The target is the THUMP domain of ribosomal RNA large subunit methyltransferase K/L from Pseudomonas paraeruginosa.

Target sequence: VAYRLCLWSRLANRVLLVLARFPVENAESMYLAVHAVNWEDHLDAGGTLAVEFSGKGSGIDNTHFGALKVKDAIVDNLRERSGRRPSVDKVNPDVRVHLHLDRGQATLSLDL

Starting minibinder: SRERVRIYREAIREITAEVSRALGLPPNQRSEIQIVPDSELRSGNYYGFGIRTDDPDTEFLALRRLVRHLRRSPAASRIAERVLRKYGIEIDQ

In silico complex, binder last:
């Protein structure tokens, strides 16, 4: 079992659609930059999402906190635009979002 | 074949460029597709860039996933369909 899981992991590739790249000075600036994306182009407001966060810096040293901030920005954007909010589904979301933070620069992507 | 890889890669590049313009993104903020090994993403060895592959099946999978995602937007879908037709590429549902 463990051998099979490791083999699959070594051979798999992810397909990321990069949506934006932006500087991050702190958690609030990250929130604002993510919030500025037109999320209705990518996610149904009544749908489900999962957010993954990798890297650290700019006062964001906890990946769980980073992921929650990104999720909040997406949810807030969709609520403001549509009046509806998406739900979180970490197992089988409609959309997977990834934010990577490296040396004060964020790359925001959809994991297709 | 190398020709198929080139065709799929060019279709991806053209779709993302045209969709970026249709969405009004700034010139220095372009959508793009990156193919990233899962192990690099999980380990944090991802620096904002993907790998280059010579496998047409991998490029086609990336193109297929992009097009399926874009179907949620009629404007983006029309762009994708036009580019696919230009390059003679068929994608199942």
């Amino acid at each position: 079992v463990a051998y099979r899981l490791c083999l699959w992991s070594r051979l798999a590739n992810r397909v990321l659609l990069v949506l934006a790249r932006f500087p991050v000075e702190n958690a609030e600036s990250m929130y604002l930059a993510v919030h500025a994306v037109n999320w209705e182009d990518h996610l149904d407001a009544g749908g489900t999402l999962a957010v993954e966060f990798s890297g650290k810096g700019s006062g964001i040293d906890n990946t769980h906190f980073g992921a929650l901030k990104v999720k909040d920005a997406i949810v807030d954007n969709l609520r403001e635009r549509s009046g509806r909010r998406p739900s979180v589904d970490k197992v089988n979301p409609d959309v997977r979002v990834h934010l990577h933070l490296d040396r004060g620069q964020a790359t925001l992507s959809l994991d297709l | 074949s190398r020709e198929r890889v080139r065709i799929y890669r060019e279709a991806i590049r053209e779709i993302t460029a045209e969709v970026s313009r249709a969405l009004g993104l700034p010139p220095n903020q372009r959508s793009e597709i990156q193919i990233v090994p899962d192990s690099e993403l999980r380990s944090g060895n991802y620096y904002g860039f993907g790998i280059r592959t010579d496998d047409p099946d991998t490029e086609f999978l990336a193109l297929r996933r992009l097009v399926r995602h874009l179907r949620r937007s009629p404007a983006a879908s029309r762009i994708a369909e036009r580019v696919l037709r230009k390059y003679g590429i068929e994608i199942d549902q």

Every structure and binding outcome we look at comes from a model, and none is measured.

## Variant 1: E32W, R65W

With E32W and R65W in the binder, predicted binding is far weaker. In the starting design, strand residue E32 pairs its backbone with target V18 and forms a salt bridge with target R21. R65, on helix 3, rests against target V15 and L112 and hydrogen-bonds to the L112 backbone. Bulky tryptophans plausibly suit neither job, but the model cannot place this variant reliably. The starting design remains our incumbent, the best so far and the base for the next mutations.

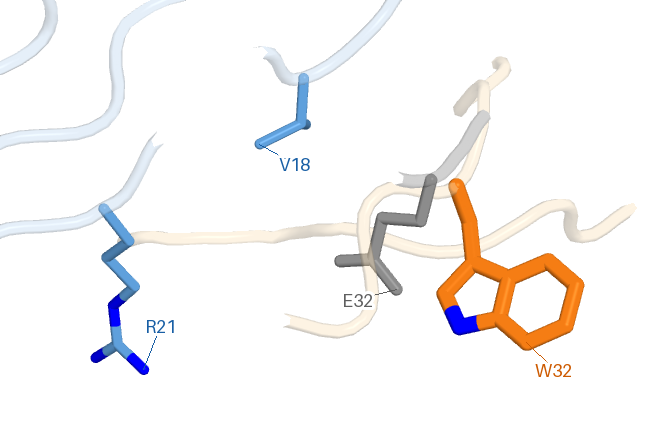
E32W beside target V18 and R21, with the old side chain gray, the new one orange and target residues blue. Here and below, any dashes link polar atoms that lie close in one sampled model; a bond that most other predictions lack is treated as absent in the text.

## Variant 2: Q34E, F60Y, R65K, H69Y

Q34E, F60Y, R65K and H69Y leave predicted binding essentially unchanged. On the strand, E34 adds a salt bridge to target R21. On helix 3, K65 reproduces arginine's contacts, while position 60 stays off the interface. Y69 reaches target L17 and hydrogen-bonds to the backbone of target H42, but binder L66 loses its hold on L17. Gains and losses may cancel, and we keep the incumbent.

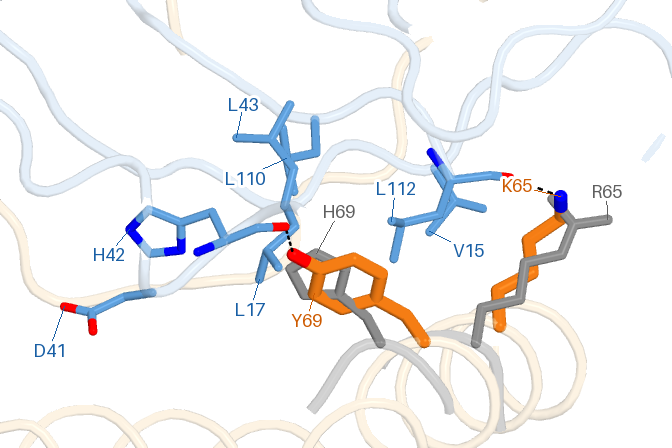
H69Y and R65K among target V15, L17, H42, L110 and L112.

## Variant 3: I33V, Q34E

Pair I33V with Q34E and we have what is probably a poorer predicted binder. E34 again bridges to target R21, but the shorter V33 only grazes target V15 and L17, where isoleucine sits snugly. Binder E32 also loses its packing on target V18, and binder H69 its hydrogen bond to target H42. These losses may outweigh the new charge pair. Neither mutation is retained.

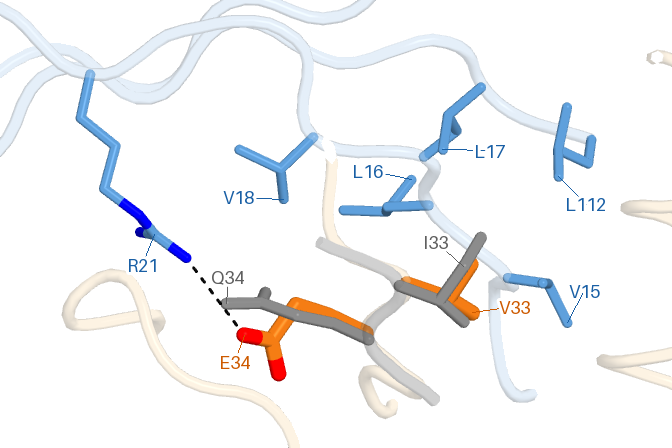
Q34E and I33V with target V15 through V18 and R21.

## Variant 4: E32A, P37S, Y46T, G48Y

The variant carrying E32A, P37S, Y46T and G48Y is much less likely to bind, by the model. A32 keeps the backbone bond to target V18 but gives up the packing there and the salt bridge to target R21. In the binder's loop, T46 loses tyrosine's contacts with target L16 and H100, and Y48 loses glycine's backbone bond to R21. Binder position 37 stays peripheral. With so much lost together, we cannot blame one mutation. The incumbent stands.

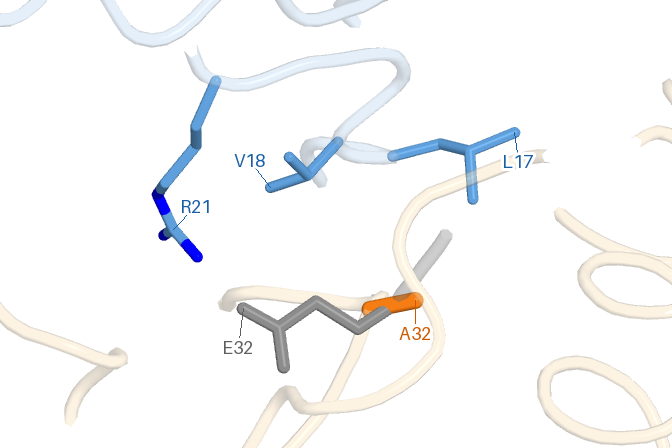
E32A next to target L17, V18 and R21.

## Variant 5: E32F, Q34I, R72Y

E32F, Q34I and R72Y sharply reduce predicted binding. The first two put hydrophobic side chains on the strand beside target V18, removing the acid that pairs with target R21. The third replaces a helix 3 arginine that hydrogen-bonds to the backbone of target H42 and L43. Lost polar contacts are a reasonable suspect, though there is no trustworthy complex to check. We set the variant aside.

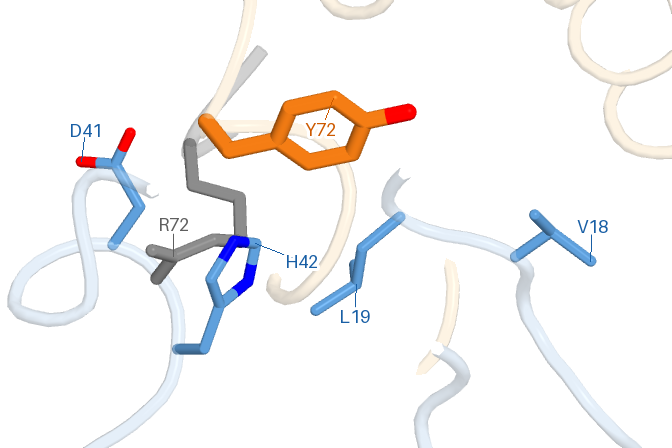
R72Y near target V18, L19, D41 and H42, with the old binder laid onto the new pose.

## Variant 6: P37Q, R65W

P37Q with R65W makes a far poorer predicted binder, and we drop it. Its placement is uncertain. In the incumbent, strand residue P37 only brushes target A12 and N13, so suspicion falls more on tryptophan, whose rigid ring may not fit where arginine reaches target L112.

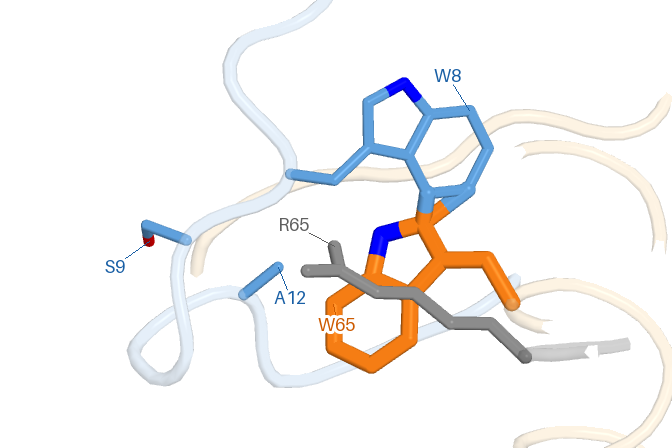
R65W near target W8, S9 and A12, with the old binder overlaid on the new pose.

## Variant 7: S39L, Y47Q, R65L

After S39L, Y47Q and R65L, predicted binding is much weaker, with no dependable docking. Binder S39 in helix 2 and Y47 in the loop have little contact to lose. Leucine at 65, however, cannot donate a side-chain hydrogen bond to target L112, which suggests that hydrophobicity alone is insufficient there. Our incumbent is still the start.

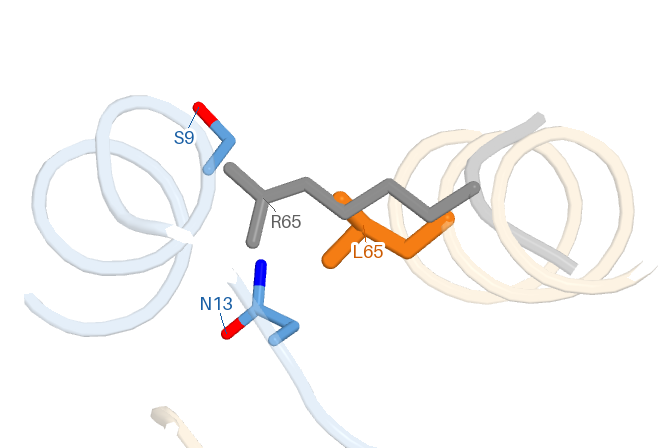
R65L near target S9 and N13, with the old binder superimposed on the new pose.

## Variant 8: R2E, T16L, P37D

R2E, T16L and P37D improve predicted binding. On helix 1, the binder's new L16 packs against target L17, which threonine scarcely reaches. Binder E2 makes no steady contact, and D37, like proline, only skims target A12 and N13. The added hydrophobic contact is the most visible explanation, although it is not isolated, and binder Q29 and Y46 lose some packing. All three mutations go forward in the new incumbent.

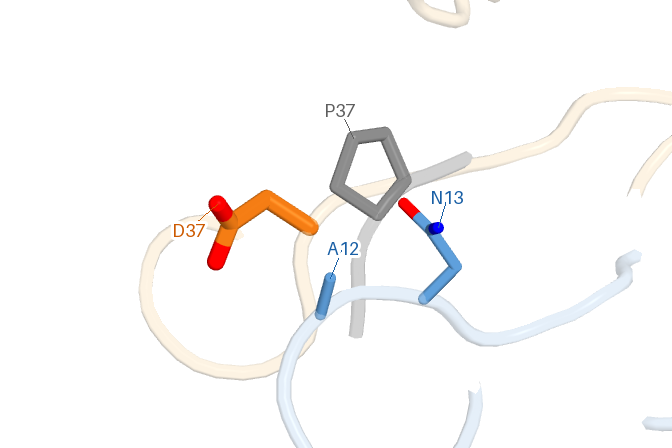
P37D beside target A12 and N13.

## Variant 9: E10R, D37A

With E10R and D37A, predicted binding is slightly weaker. Position 10 on helix 1 has no steady partner either way, and A37 remains marginal, near target S9 and N13. Binder N28 loses a hydrogen bond to target R21, while binder S39 gains one to S9. The contacts offer no clear explanation, and the incumbent holds.

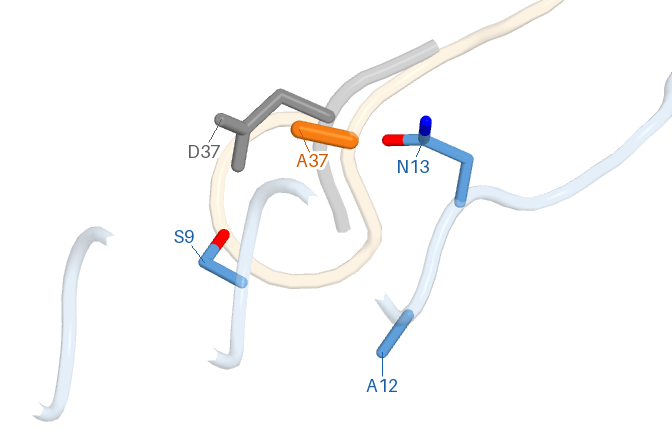
D37A with target S9, A12 and N13.

## Variant 10: N28V, Q29I, R65M

N28V, Q29I and R65M make the design far less likely to bind, according to the model, which finds no convincing arrangement. In the incumbent's loop, N28 hydrogen-bonds to the backbone of target R21, while Q29 makes only glancing contacts. Valine's side chain cannot supply that bond, nor can methionine replace arginine's bond to target L112. Either loss could matter. Nothing is carried forward.

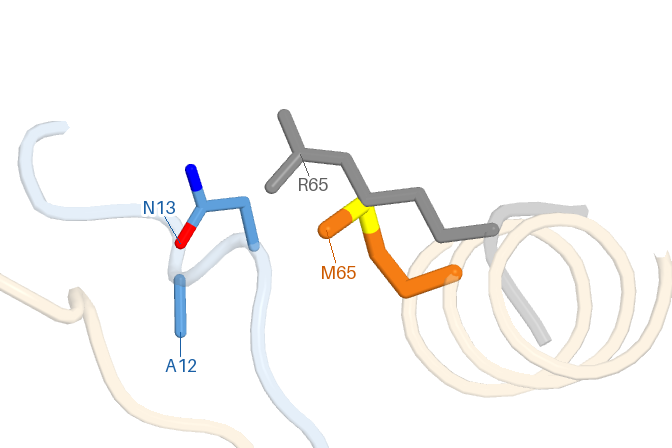
R65M near target A12 and N13, with the old binder laid over the new pose.

## Variant 11: I33V, R65K

For I33V with R65K, predicted binding is about the same. V33 loosens the strand's contact with target V15 and L17, while K65 packs against V15 and preserves the bond to target L112. Lysine seems a workable substitute because it too is long, flexible and a hydrogen-bond donor. We stay with variant 8.

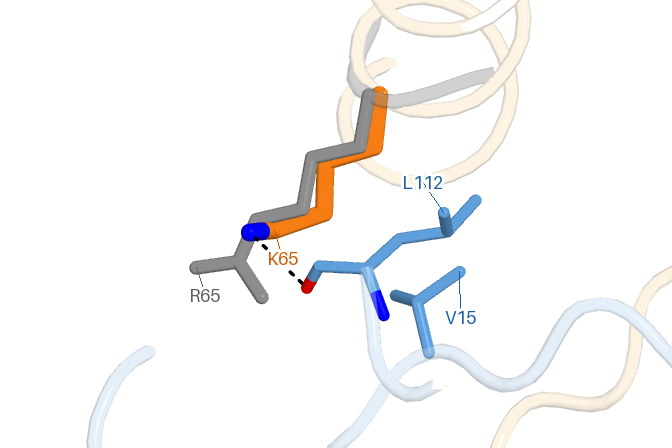
R65K beside target V15 and L112.

## Variant 12: I33W, T58L, R65L, L66I

Combine I33W, T58L, R65L and L66I, and predicted binding is greatly reduced. Tryptophan may crowd target V15 and L17. On helix 3, L65 removes the donor to target L112, I66 reshapes a side chain that rests on target L17, and position 58 starts out peripheral. Without a reliable structure we cannot separate these effects, and the incumbent stays.

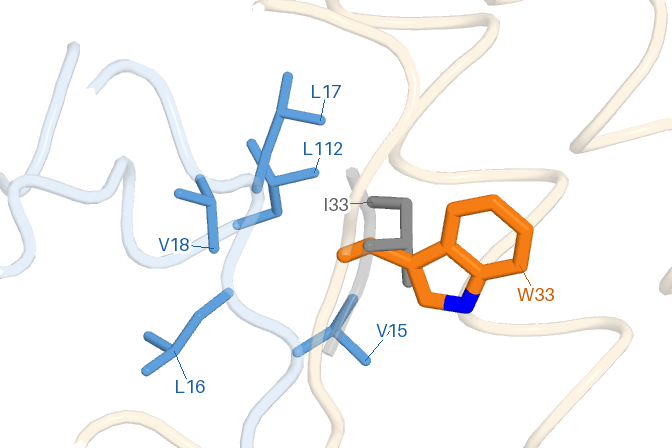
I33W among target V15 through V18 and L112.

## Variant 13: L23R, S31L, D37P

L23R, S31L and D37P give a much poorer predicted binder, with no settled position on the target. In the incumbent, all three sites make only faint contact: helix 1 residue L23 with target D41, loop residue S31 with target L17 and V18, and D37 with target A12 and N13. Those contacts do not explain so large a drop. We discard the combination.

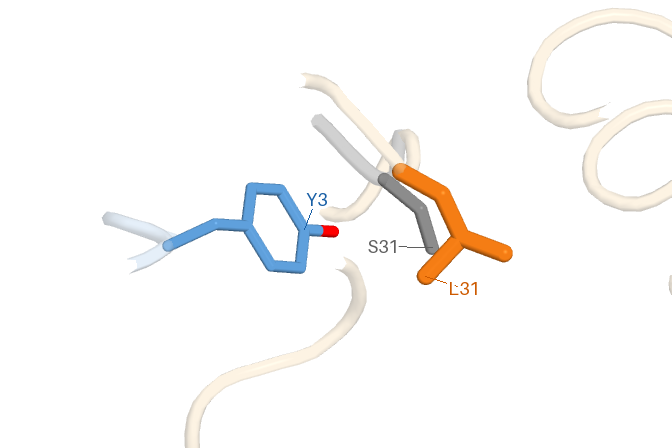
S31L near target Y3, with the old binder overlaid on the new pose.

## Variant 14: D37P, R65K

With D37P and R65K, predicted binding is slightly stronger. The restored proline stays at the fringe, by target A12 and N13. K65 keeps the bond to target L112 and adds packing on target V15, and binder Y46 regains target L16. That extra packing may account for the gain, though neither mutation is tested alone. This becomes the incumbent, and it suggests that proline by itself is not the trouble in variant 13.

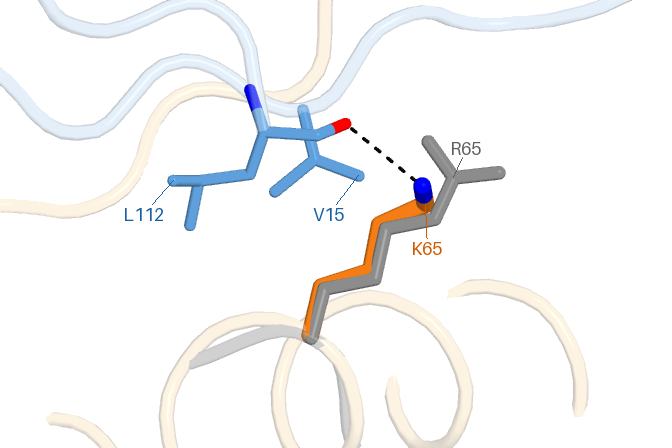
R65K with target V15 and L112.

## Variant 15: E32M, P37N

E32M and P37N leave the design much less likely to bind, by the model. Like alanine earlier, M32 keeps the backbone pairing with target V18 but loses both the packing there and the salt bridge to target R21. Binder N28 also lets go of R21, and binder L16 of target L17. Since N37 remains marginal, the missing glutamate is the likelier cause. We keep variant 14.

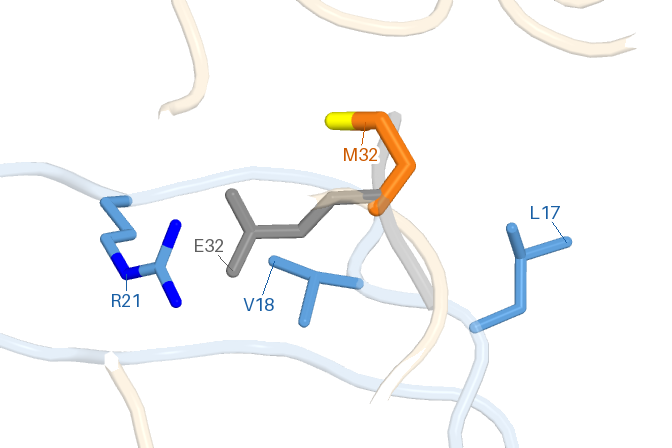
E32M beside target L17, V18 and R21.

## Variant 16: L23R, I33V, Y47N, F49R

L23R, I33V, Y47N and F49R yield a slightly better predicted binder. On helix 1, R23 packs against target D41 and forms a salt bridge, which leucine cannot do. V33 again sits loosely by target V15 and L17, and loop residues N47 and R49 make little or no contact. The new charge pair plausibly helps, but L23R also appears in variant 13, so any benefit seems to depend on its company. All four mutations are kept.

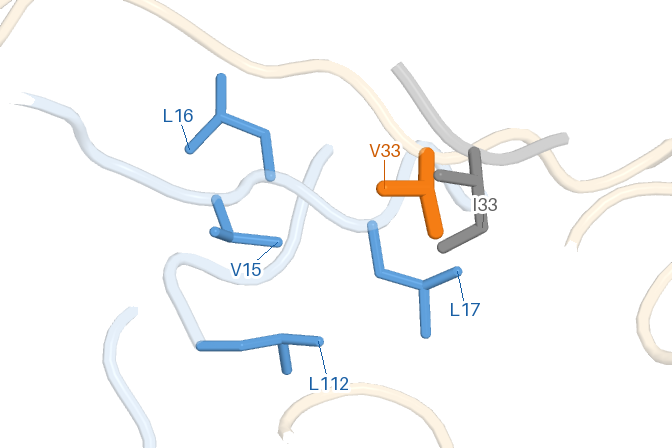
I33V among target V15, L16, L17 and L112.

## The resulting design

Variant 16 is the best overall, with far stronger predicted binding than the start. It carries R2E, T16L, L23R, I33V, Y47N, F49R and R65K.

Final sequence: SEERVRIYREAIREILAEVSRARGLPPNQRSEVQIVPDSELRSGNYNGRGIRTDDPDTEFLALRKLVRHLRRSPAASRIAERVLRKYGIEIDQ

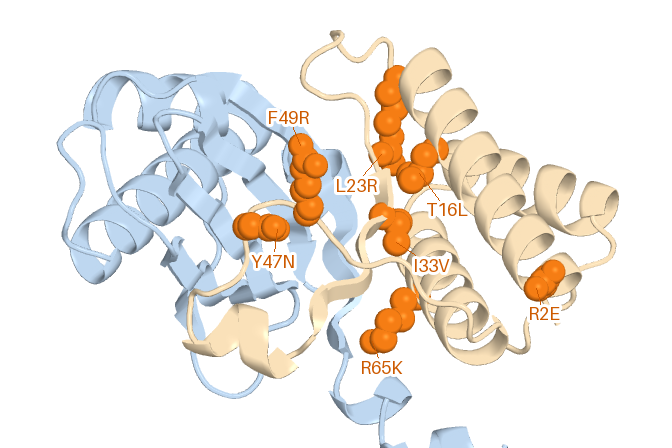
The whole final complex, with the target pale blue, the binder pale orange and side chains that differ from the start as orange spheres.

So what does this target want? The predictions favor a binder that pairs backbones with its exposed strand: binder E32, Q34, V36 and D38 meet target V18, L16, R14 and A12. Acids at binder 32 and 38 answer target R21 and R14, while binder N28 and G48 add hydrogen bonds to R21.

Around that strand, the favored designs offer hydrophobic packing, with binder L16 and L66 on target L17, and binder L41 and Y46 on target L16. They keep lysine or arginine at 65 to reach the target's L112 backbone. Binder H69 and R72 engage the region around target H42, where an arginine at 23 may help by pairing with target D41. Position 33 accepts isoleucine or, in some combinations, valine.

The predictions argue most consistently against replacing E32 with a nonpolar residue or putting tryptophan, leucine or methionine at 65. Those mutations always come with others, but every variant containing one is a far poorer predicted binder.